SdhE is a small bacterial protein that helps attach the FAD cofactor to succinate dehydrogenase. The binder is an antibody Fv with a heavy chain (HC) and a light chain (LC), each numbered sequentially.

Target: MATYDRPGGVEDPLAEQRKRLRFRSWHRGTKEINHLLGTFADDWIERLDAGQLARYEALLENSDPDLYDWITARAPPPSEFDDLLVLMRSVQGKPVTT

Starting design: VH: QVQLQESGPGLVKPSETLSLTCTVSGGSISSGRYLWGWIRQPPGKGLEWIGSIYGNTITGYNPSLKSRVTISVDTSKNQFSLKMNSMTAADTAVYYCARQSILLPSPGPLKLINAFDYWGQGTLVTVSS VL: QSALTQPPSVSGAPGQRVAISCTGSSANIGGGYSVHWYQQLPRTAPKLLIYGNSKRPSGVPDRFSGSQSGTSASLVITGLQPEDEADYFCQSNYGNPLSSVFGTGTKVTVL

A model of the two together, with the target as the first chain:
């Protein structure tokens, strides 16, 4: 889709957080994790609600090896991130098995 | 068109483990677009969600059943399975497998829509001596 | 772990309107989780009737409609037909987006 407009034309109070998280998604330690997180953020960060953004920010505090394992379905994520991992993998069309 | 079919024993003795398998045809269980779930219905009663699985690693279980339920996937056979330990007469029910759609509205916030869009025919499991 | 509450039965004559309530709490419907509805004809598996509060899958007549407000949802059948006699279940999430909870079920009788 072209863009997602905020309801009511109100200034987005989360705009700074979205910008920061997009940057952090691209600036990890490996090309692989940069691509996995960065392409998700570029396509979808504007469509996350406040609760999803807070949990995405918490998710990004985890190590690159852990994130890689969770996104590629090699290990289960901590349960608080289950929905985000399902969303991330479902919008990218990736196989859910290892 | 996707189709789901339950298979397994129709009779289980008390205290034993139920093992059911759902075979998926007309679609891939490896698709990242769906969860795969088990639901049961005691005779003459309502629907009870048992659990769902996404891939091999992300599961949700009904809290009242969680201690005795395991759902797993076998991608080589295009199947997912239910094991339920310590069966009692109260577990007598029709057991359904179902596909759970992950639908993303557009435009709008990125949200899961977790509707059960395709169901198996159901298989009656009776727990009796 | 509150089940979604539905009336046990409703009835109407052919052509009439019936409504089925689905009452939840802040843990489910009131927490922003969508409500889905299923029709179960006698001795058959449930069939998805309404999803995402108000959307109809292909093949579902427009006399079936759904809505959500606050902690409750409603399924409305207008122009009631004899073939609508069935059990109806609502469904939403329970406490987290990967769990599911069904309503207690409503038998619709066509008089």

The site is mostly helical, running along target W44 to Q52 and D82 to V91, with the P76 and P77 loop alongside. Target residues carry no chain prefix. Nothing here is measured: every structure and every effect on binding comes from computation. Each round mutates the parent, the best design so far.

## Round 1

Is HC G108D/L110A predicted to improve on the parent?

Result: No, it is a large predicted step backward. In the parent's CDR-H3, the HC G108 backbone hydrogen-bonds to target R47. HC L110 nestles among W44, R47, L48 and L87, and its backbone bonds to R47 and Q52. The variant cannot be placed reliably, and this round alone cannot separate the two mutations.

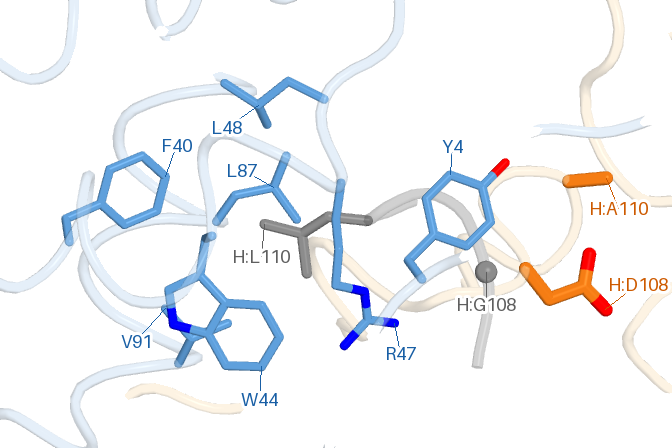
HC G108D/L110A laid onto the parent's pose near target W44, R47 and L87, with old side chains gray, new ones orange and target residues blue. Throughout, dashed lines are the polar contacts of just the one model drawn; only those that persist from model to model count as bonds in the text.

## Round 2

Which way does predicted affinity move with HC I58Y/P109M?

Result: Sharply downward. HC I58, in CDR-H2, rests against target P77, D82 and V86, while HC P109, in CDR-H3, grazes Y4 and R47. No dependable pose emerges. Tyrosine may crowd the first site, or losing proline may loosen the loop.

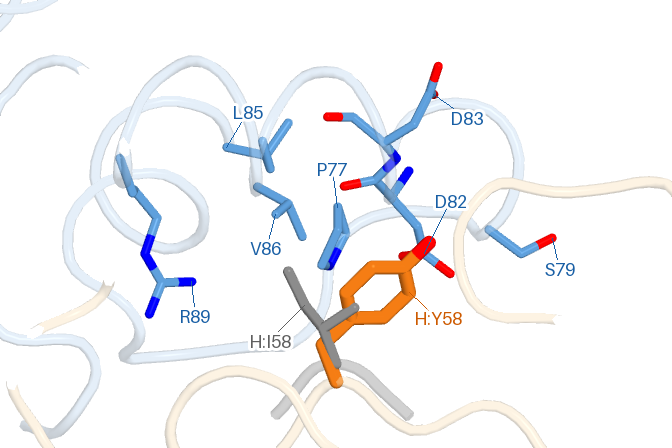
HC I58Y laid onto the parent's pose near target P77, D82 and V86.

## Round 3

Is HC K111L/LC P97G expected to be a stronger binder?

Result: No, it is predicted to be weaker. HC K111 loses its salt bridge to target D49, which uncharged leucine cannot make. LC P97, in CDR-L3, lies against D83, whereas glycine holds no lasting contact. HC L104 also slips off V91. Either mutation could be responsible.

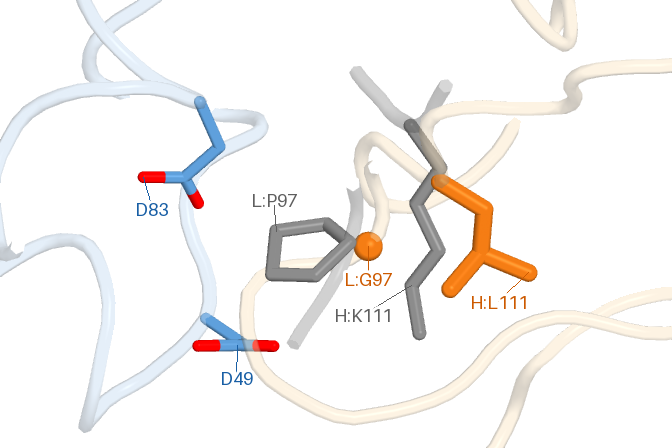
HC K111L and LC P97G with target D49 and D83.

## Round 4

Good or bad for predicted binding: HC G108N?

Result: Very bad. This single mutation leaves the binder without a reliable pose. Glycine can adopt backbone angles that strain other residues and takes little room, so HC G108 probably lets the loop present its backbone to target R47.

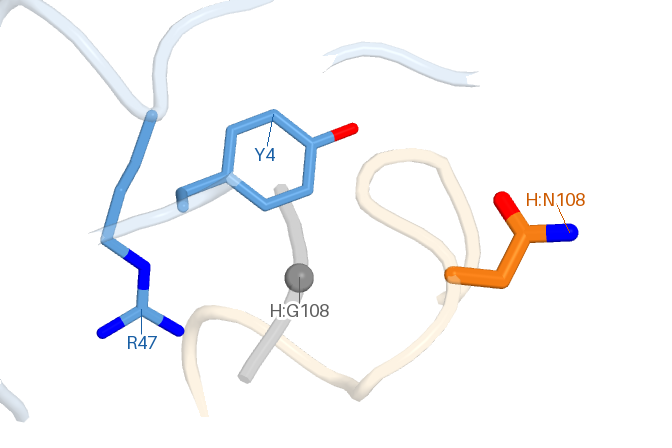
HC G108N laid onto the parent's pose beside target Y4 and R47.

## Round 5

Does the model rate HC I58P/T59V above the parent?

Result: No, far below it. HC I58 covers target P77, D82 and V86 in the parent, and HC T59 just brushes D82. The variant's placement is uncertain. Proline restricts the backbone and valine removes a hydroxyl, either of which might distort CDR-H2.

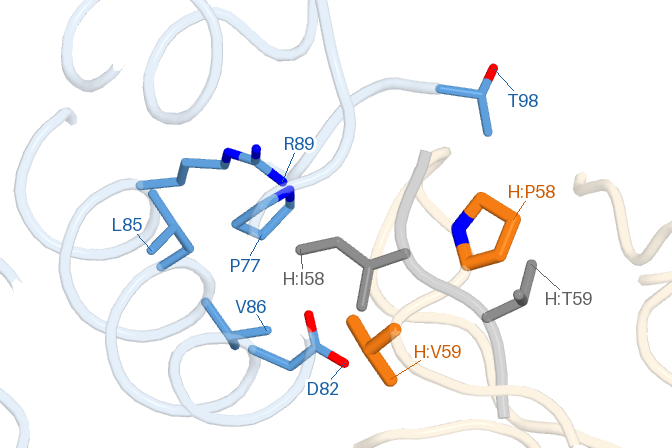
HC I58P/T59V near target P77, D82 and V86.

## Round 6

Where does HC L104R take the computed affinity?

Result: Far downward. HC L104, in CDR-H3, makes a hydrophobic contact with target V91, and with arginine no trustworthy pose is found. A long, positive side chain probably suits neither this nonpolar patch nor the nearby R47.

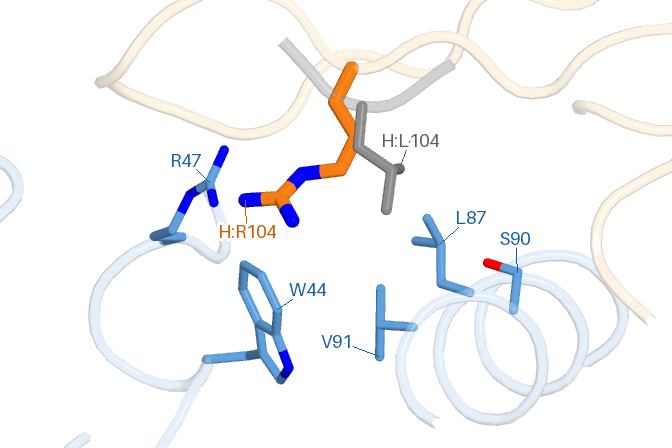
HC L104R laid onto the parent's pose near target W44, R47 and V91.

## Round 7

Does HC L110A make a stronger binder in the model?

Result: Yes, it is predicted to be stronger and becomes the parent. Alanine gives up leucine's contacts with target L48 and L87, but still touches W44 and R47 and keeps the backbone hydrogen bonds to R47 and Q52. The lost contacts do not explain the gain, though a smaller side chain may seat the loop more easily. This also points to HC G108D as the trouble in round 1.

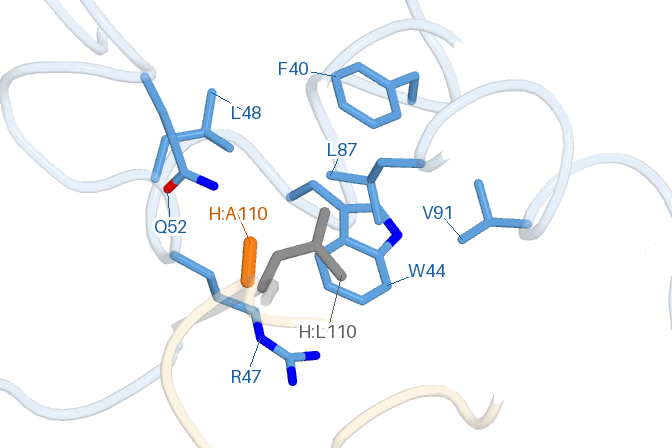
HC L110A among target W44, R47, L48, Q52 and L87.

## Round 8

Is HC S106D/LC N96S good or bad for modelled binding?

Result: Good, and both mutations carry forward. HC S106 skims target R47, and aspartate skims both A2 and R47. LC position 96 stays only lightly in touch with D83. Elsewhere, HC P109 settles against Y4 and HC I58 leaves V86. A negative charge near R47 may help, but no salt bridge appears and neither mutation is tested alone.

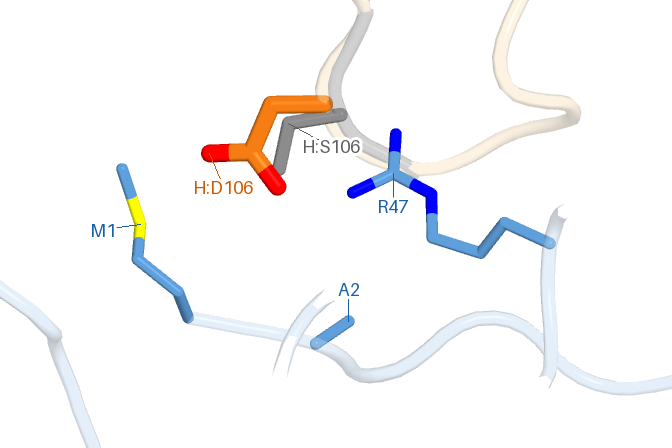
HC S106D near target M1, A2 and R47.

## Round 9

Is HC G55Q/P107G a predicted improvement?

Result: No, it is roughly equal, so the parent stays. HC G55 has no persistent contact, while glutamine reaches target A73. HC P107 grazes T3, Y4 and R47, while the more flexible glycine makes a backbone hydrogen bond to R47. HC T57 gains contact with P76 and HC I58 with V86, yet these additions bring no net benefit.

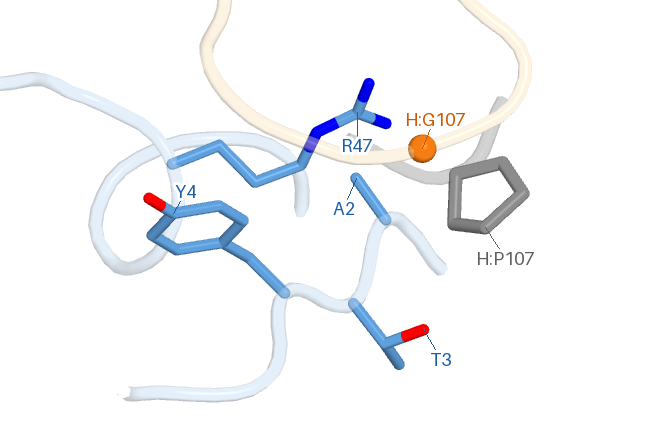
HC P107G beside target T3, Y4 and R47.

## Round 10

In which direction does LC L98A shift the expected affinity?

Result: Downward. LC L98, in CDR-L3, leans on target D82 and V86, and alanine appears too short to reach them. New contacts from HC T57 to A75 and P76, and from HC I58 to V86, do not compensate. Here the length of leucine seems useful.

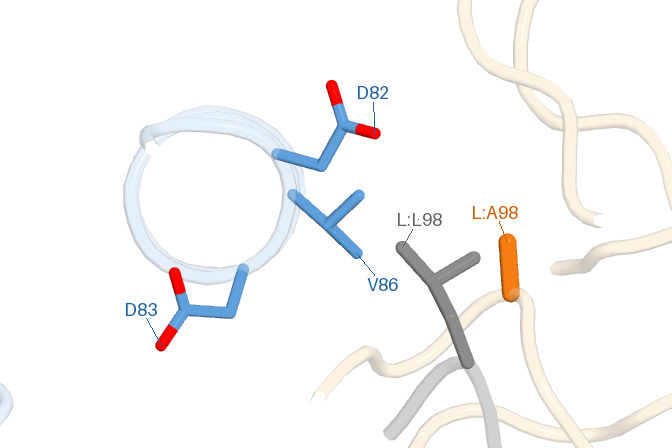
LC L98A facing target D82, D83 and V86.

## Round 11

Is the HC I58Y variant predicted to bind more strongly?

Result: No, it is weaker in the model. Isoleucine contacts target P77 and D82. Tyrosine keeps P77 but trades D82 for L85 and R89, and LC K55 picks up T98. The ring reaches farther but presumably fits less well than a compact, branched side chain.

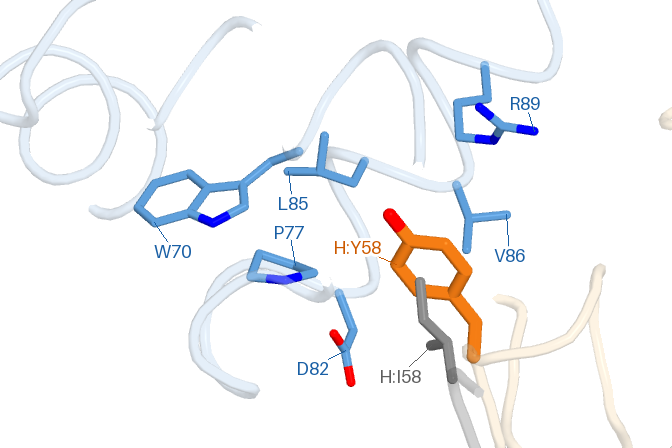
HC I58Y among target P77, D82, L85 and R89.

## Round 12

Does HC G55Q/LC P97I help or harm predicted binding?

Result: Neither, and the parent is kept. HC position 55 goes from no stable contact to a hydrogen bond with target R89. LC P97 touches D83 and V86, while isoleucine retains only V86. HC T57 gains P76, HC I58 gains V86 and the HC D106 backbone bonds to R47, but HC L112 loses V86. The gains and losses may simply cancel.

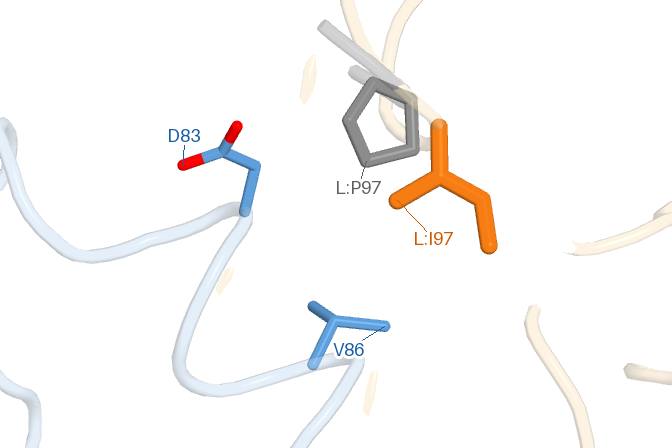
LC P97I beside target D83 and V86.

## Round 13

Does the prediction put HC P107K ahead of the parent?

Result: No, they are about level, and the parent remains. Proline's glancing contacts with target T3, Y4 and R47 give way to a backbone hydrogen bond to R47. Glycine makes such a bond too in round 9, which suggests that the side chain matters little here.

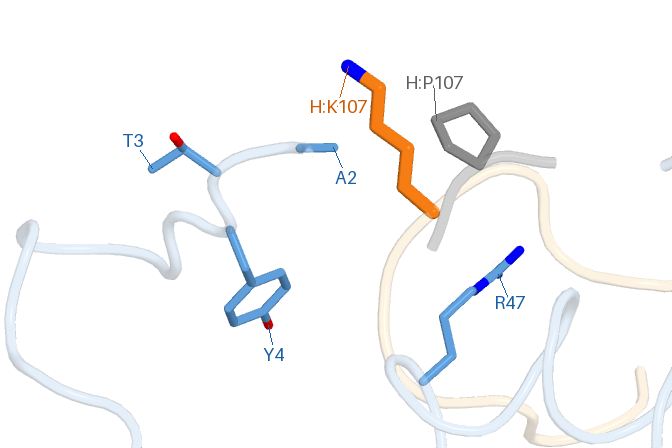
HC P107K near target T3, Y4 and R47.

## Round 14

How does the modelled affinity respond to HC R33Q/I58K?

Result: It falls steeply. HC R33, in CDR-H1, brushes target K94, and glutamine brushes S90, G93 and K94. At HC 58, close contact with P77 and D82 becomes hydrogen bonds to the P77 backbone and S79, plus a salt bridge to D82. HC I102 gains V86 as LC L98 loses it. The new polar bonds may not repay the cost of drawing lysine out of water, but losing the arginine could also matter.

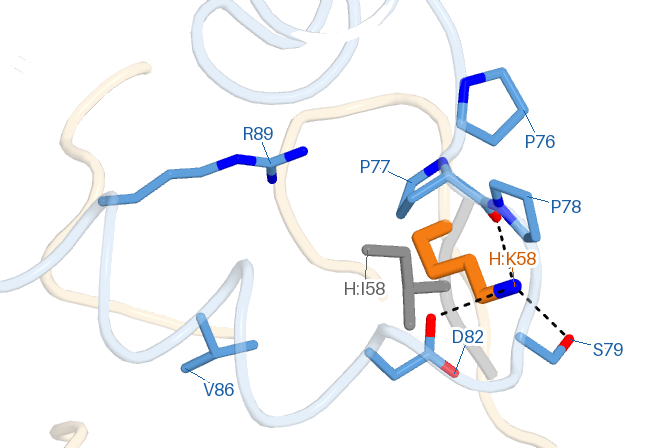
HC I58K with target P77, S79 and D82.

## Round 15

Is HC Y54M/G108Y computed to be a tighter binder?

Result: No, it is predicted to be much weaker. In the parent, the HC Y54 ring in CDR-H2 lies against target V86 and R89, and the HC G108 backbone bonds to R47. The variant finds no convincing pose. Replacing that glycine could be enough, given round 4, so the effect of methionine remains unknown.

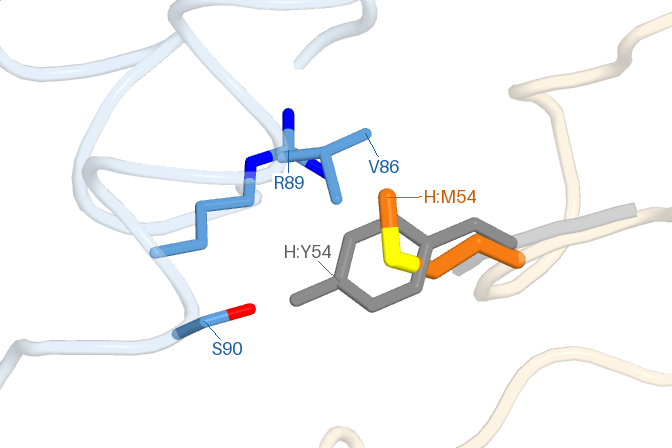
HC Y54M laid onto the parent's pose near target V86, R89 and S90.

## Round 16

Good or bad for expected binding: HC P107G/LC S96Y?

Result: Good, and this variant becomes the parent. Glycine again swaps proline's light contacts for a backbone hydrogen bond to target R47. LC S96 only skims D83, whereas tyrosine lies against R55 and E80, whose long side chains can support a ring. HC T57 gains P76, HC I58 gains V86 and HC K111 gains Q52, while LC P97 loses D83 and LC L98 loses V86. Rounds 9 and 13 make tyrosine the likelier contributor, although it is never tested alone.

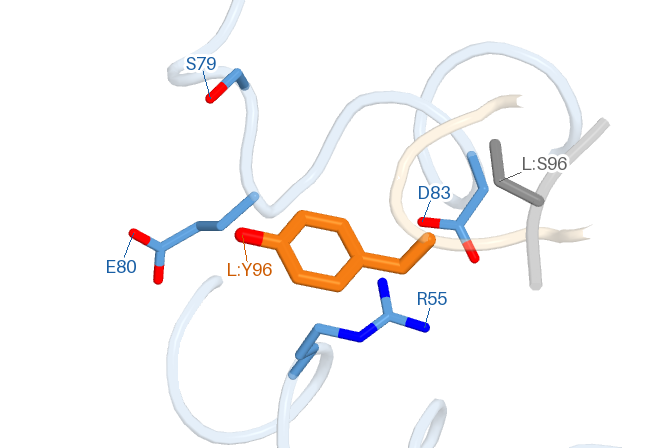
LC S96Y near target R55, E80 and D83, with the parent laid onto the new pose.

## Round 17

Is HC R33Y/LC G95H predicted to be an advance on the parent?

Result: No, it is a large predicted setback. HC R33 now lies against target V96, and tyrosine shifts to K94. LC position 95, in CDR-L3, just grazes D83 as either glycine or histidine. These small contact changes do not account for the drop, and the blame cannot be assigned.

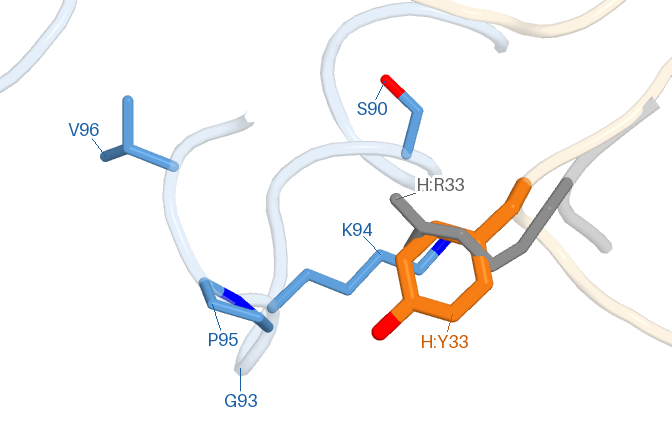
HC R33Y near target K94 and V96.

## The resulting design

The best design comes from round 16 and carries HC S106D/P107G/L110A and LC N96Y, the last by way of serine. It is predicted to bind far better than the starting design, with a confidently modelled interface.

Final design: VH: QVQLQESGPGLVKPSETLSLTCTVSGGSISSGRYLWGWIRQPPGKGLEWIGSIYGNTITGYNPSLKSRVTISVDTSKNQFSLKMNSMTAADTAVYYCARQSILLPDGGPAKLINAFDYWGQGTLVTVSS VL: QSALTQPPSVSGAPGQRVAISCTGSSANIGGGYSVHWYQQLPRTAPKLLIYGNSKRPSGVPDRFSGSQSGTSASLVITGLQPEDEADYFCQSNYGYPLSSVFGTGTKVTVL

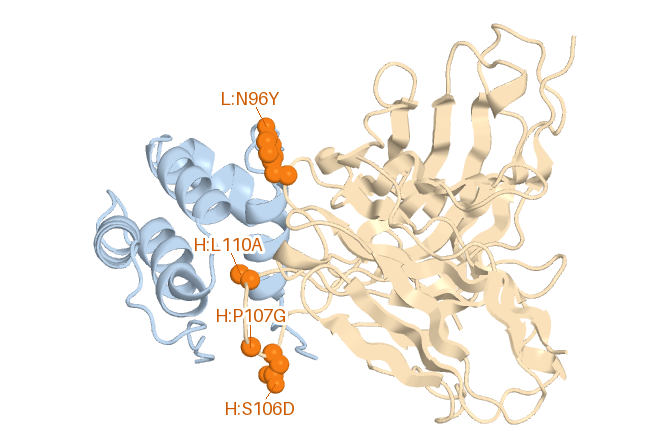
The whole final complex, with the target pale blue, the binder pale orange and side chains that differ from the start as orange spheres.

## What SdhE wants from a binder

The predictions favor a CDR-H3 that offers its backbone to target R47, through HC P105, G107, G108 and A110. Glycine is preferred at HC 108, and alanine does better than leucine at HC 110, beside W44. The favored design also keeps hydrophobic leucines at HC 104, against W44 and V91, and HC 112, against V86 and L87, with a positive HC K111 opposite D49.

Along the D82 to V91 helix, the predictions favor compact isoleucine at HC 58 and leucine over alanine at LC 98. The HC Y54 ring covers V86 and R89, and HC R33 meets V96, though neither is changed alone. An aromatic LC 96 facing R55 and E80 and an acidic HC 106 each belong to a favorable pair of mutations.

The changes to avoid, on these predictions, are adding a side chain at HC 108, putting arginine at HC 104, enlarging HC 58 to tyrosine and shortening LC 98. Extra hydrogen bonds or salt bridges do not by themselves ensure better predicted binding.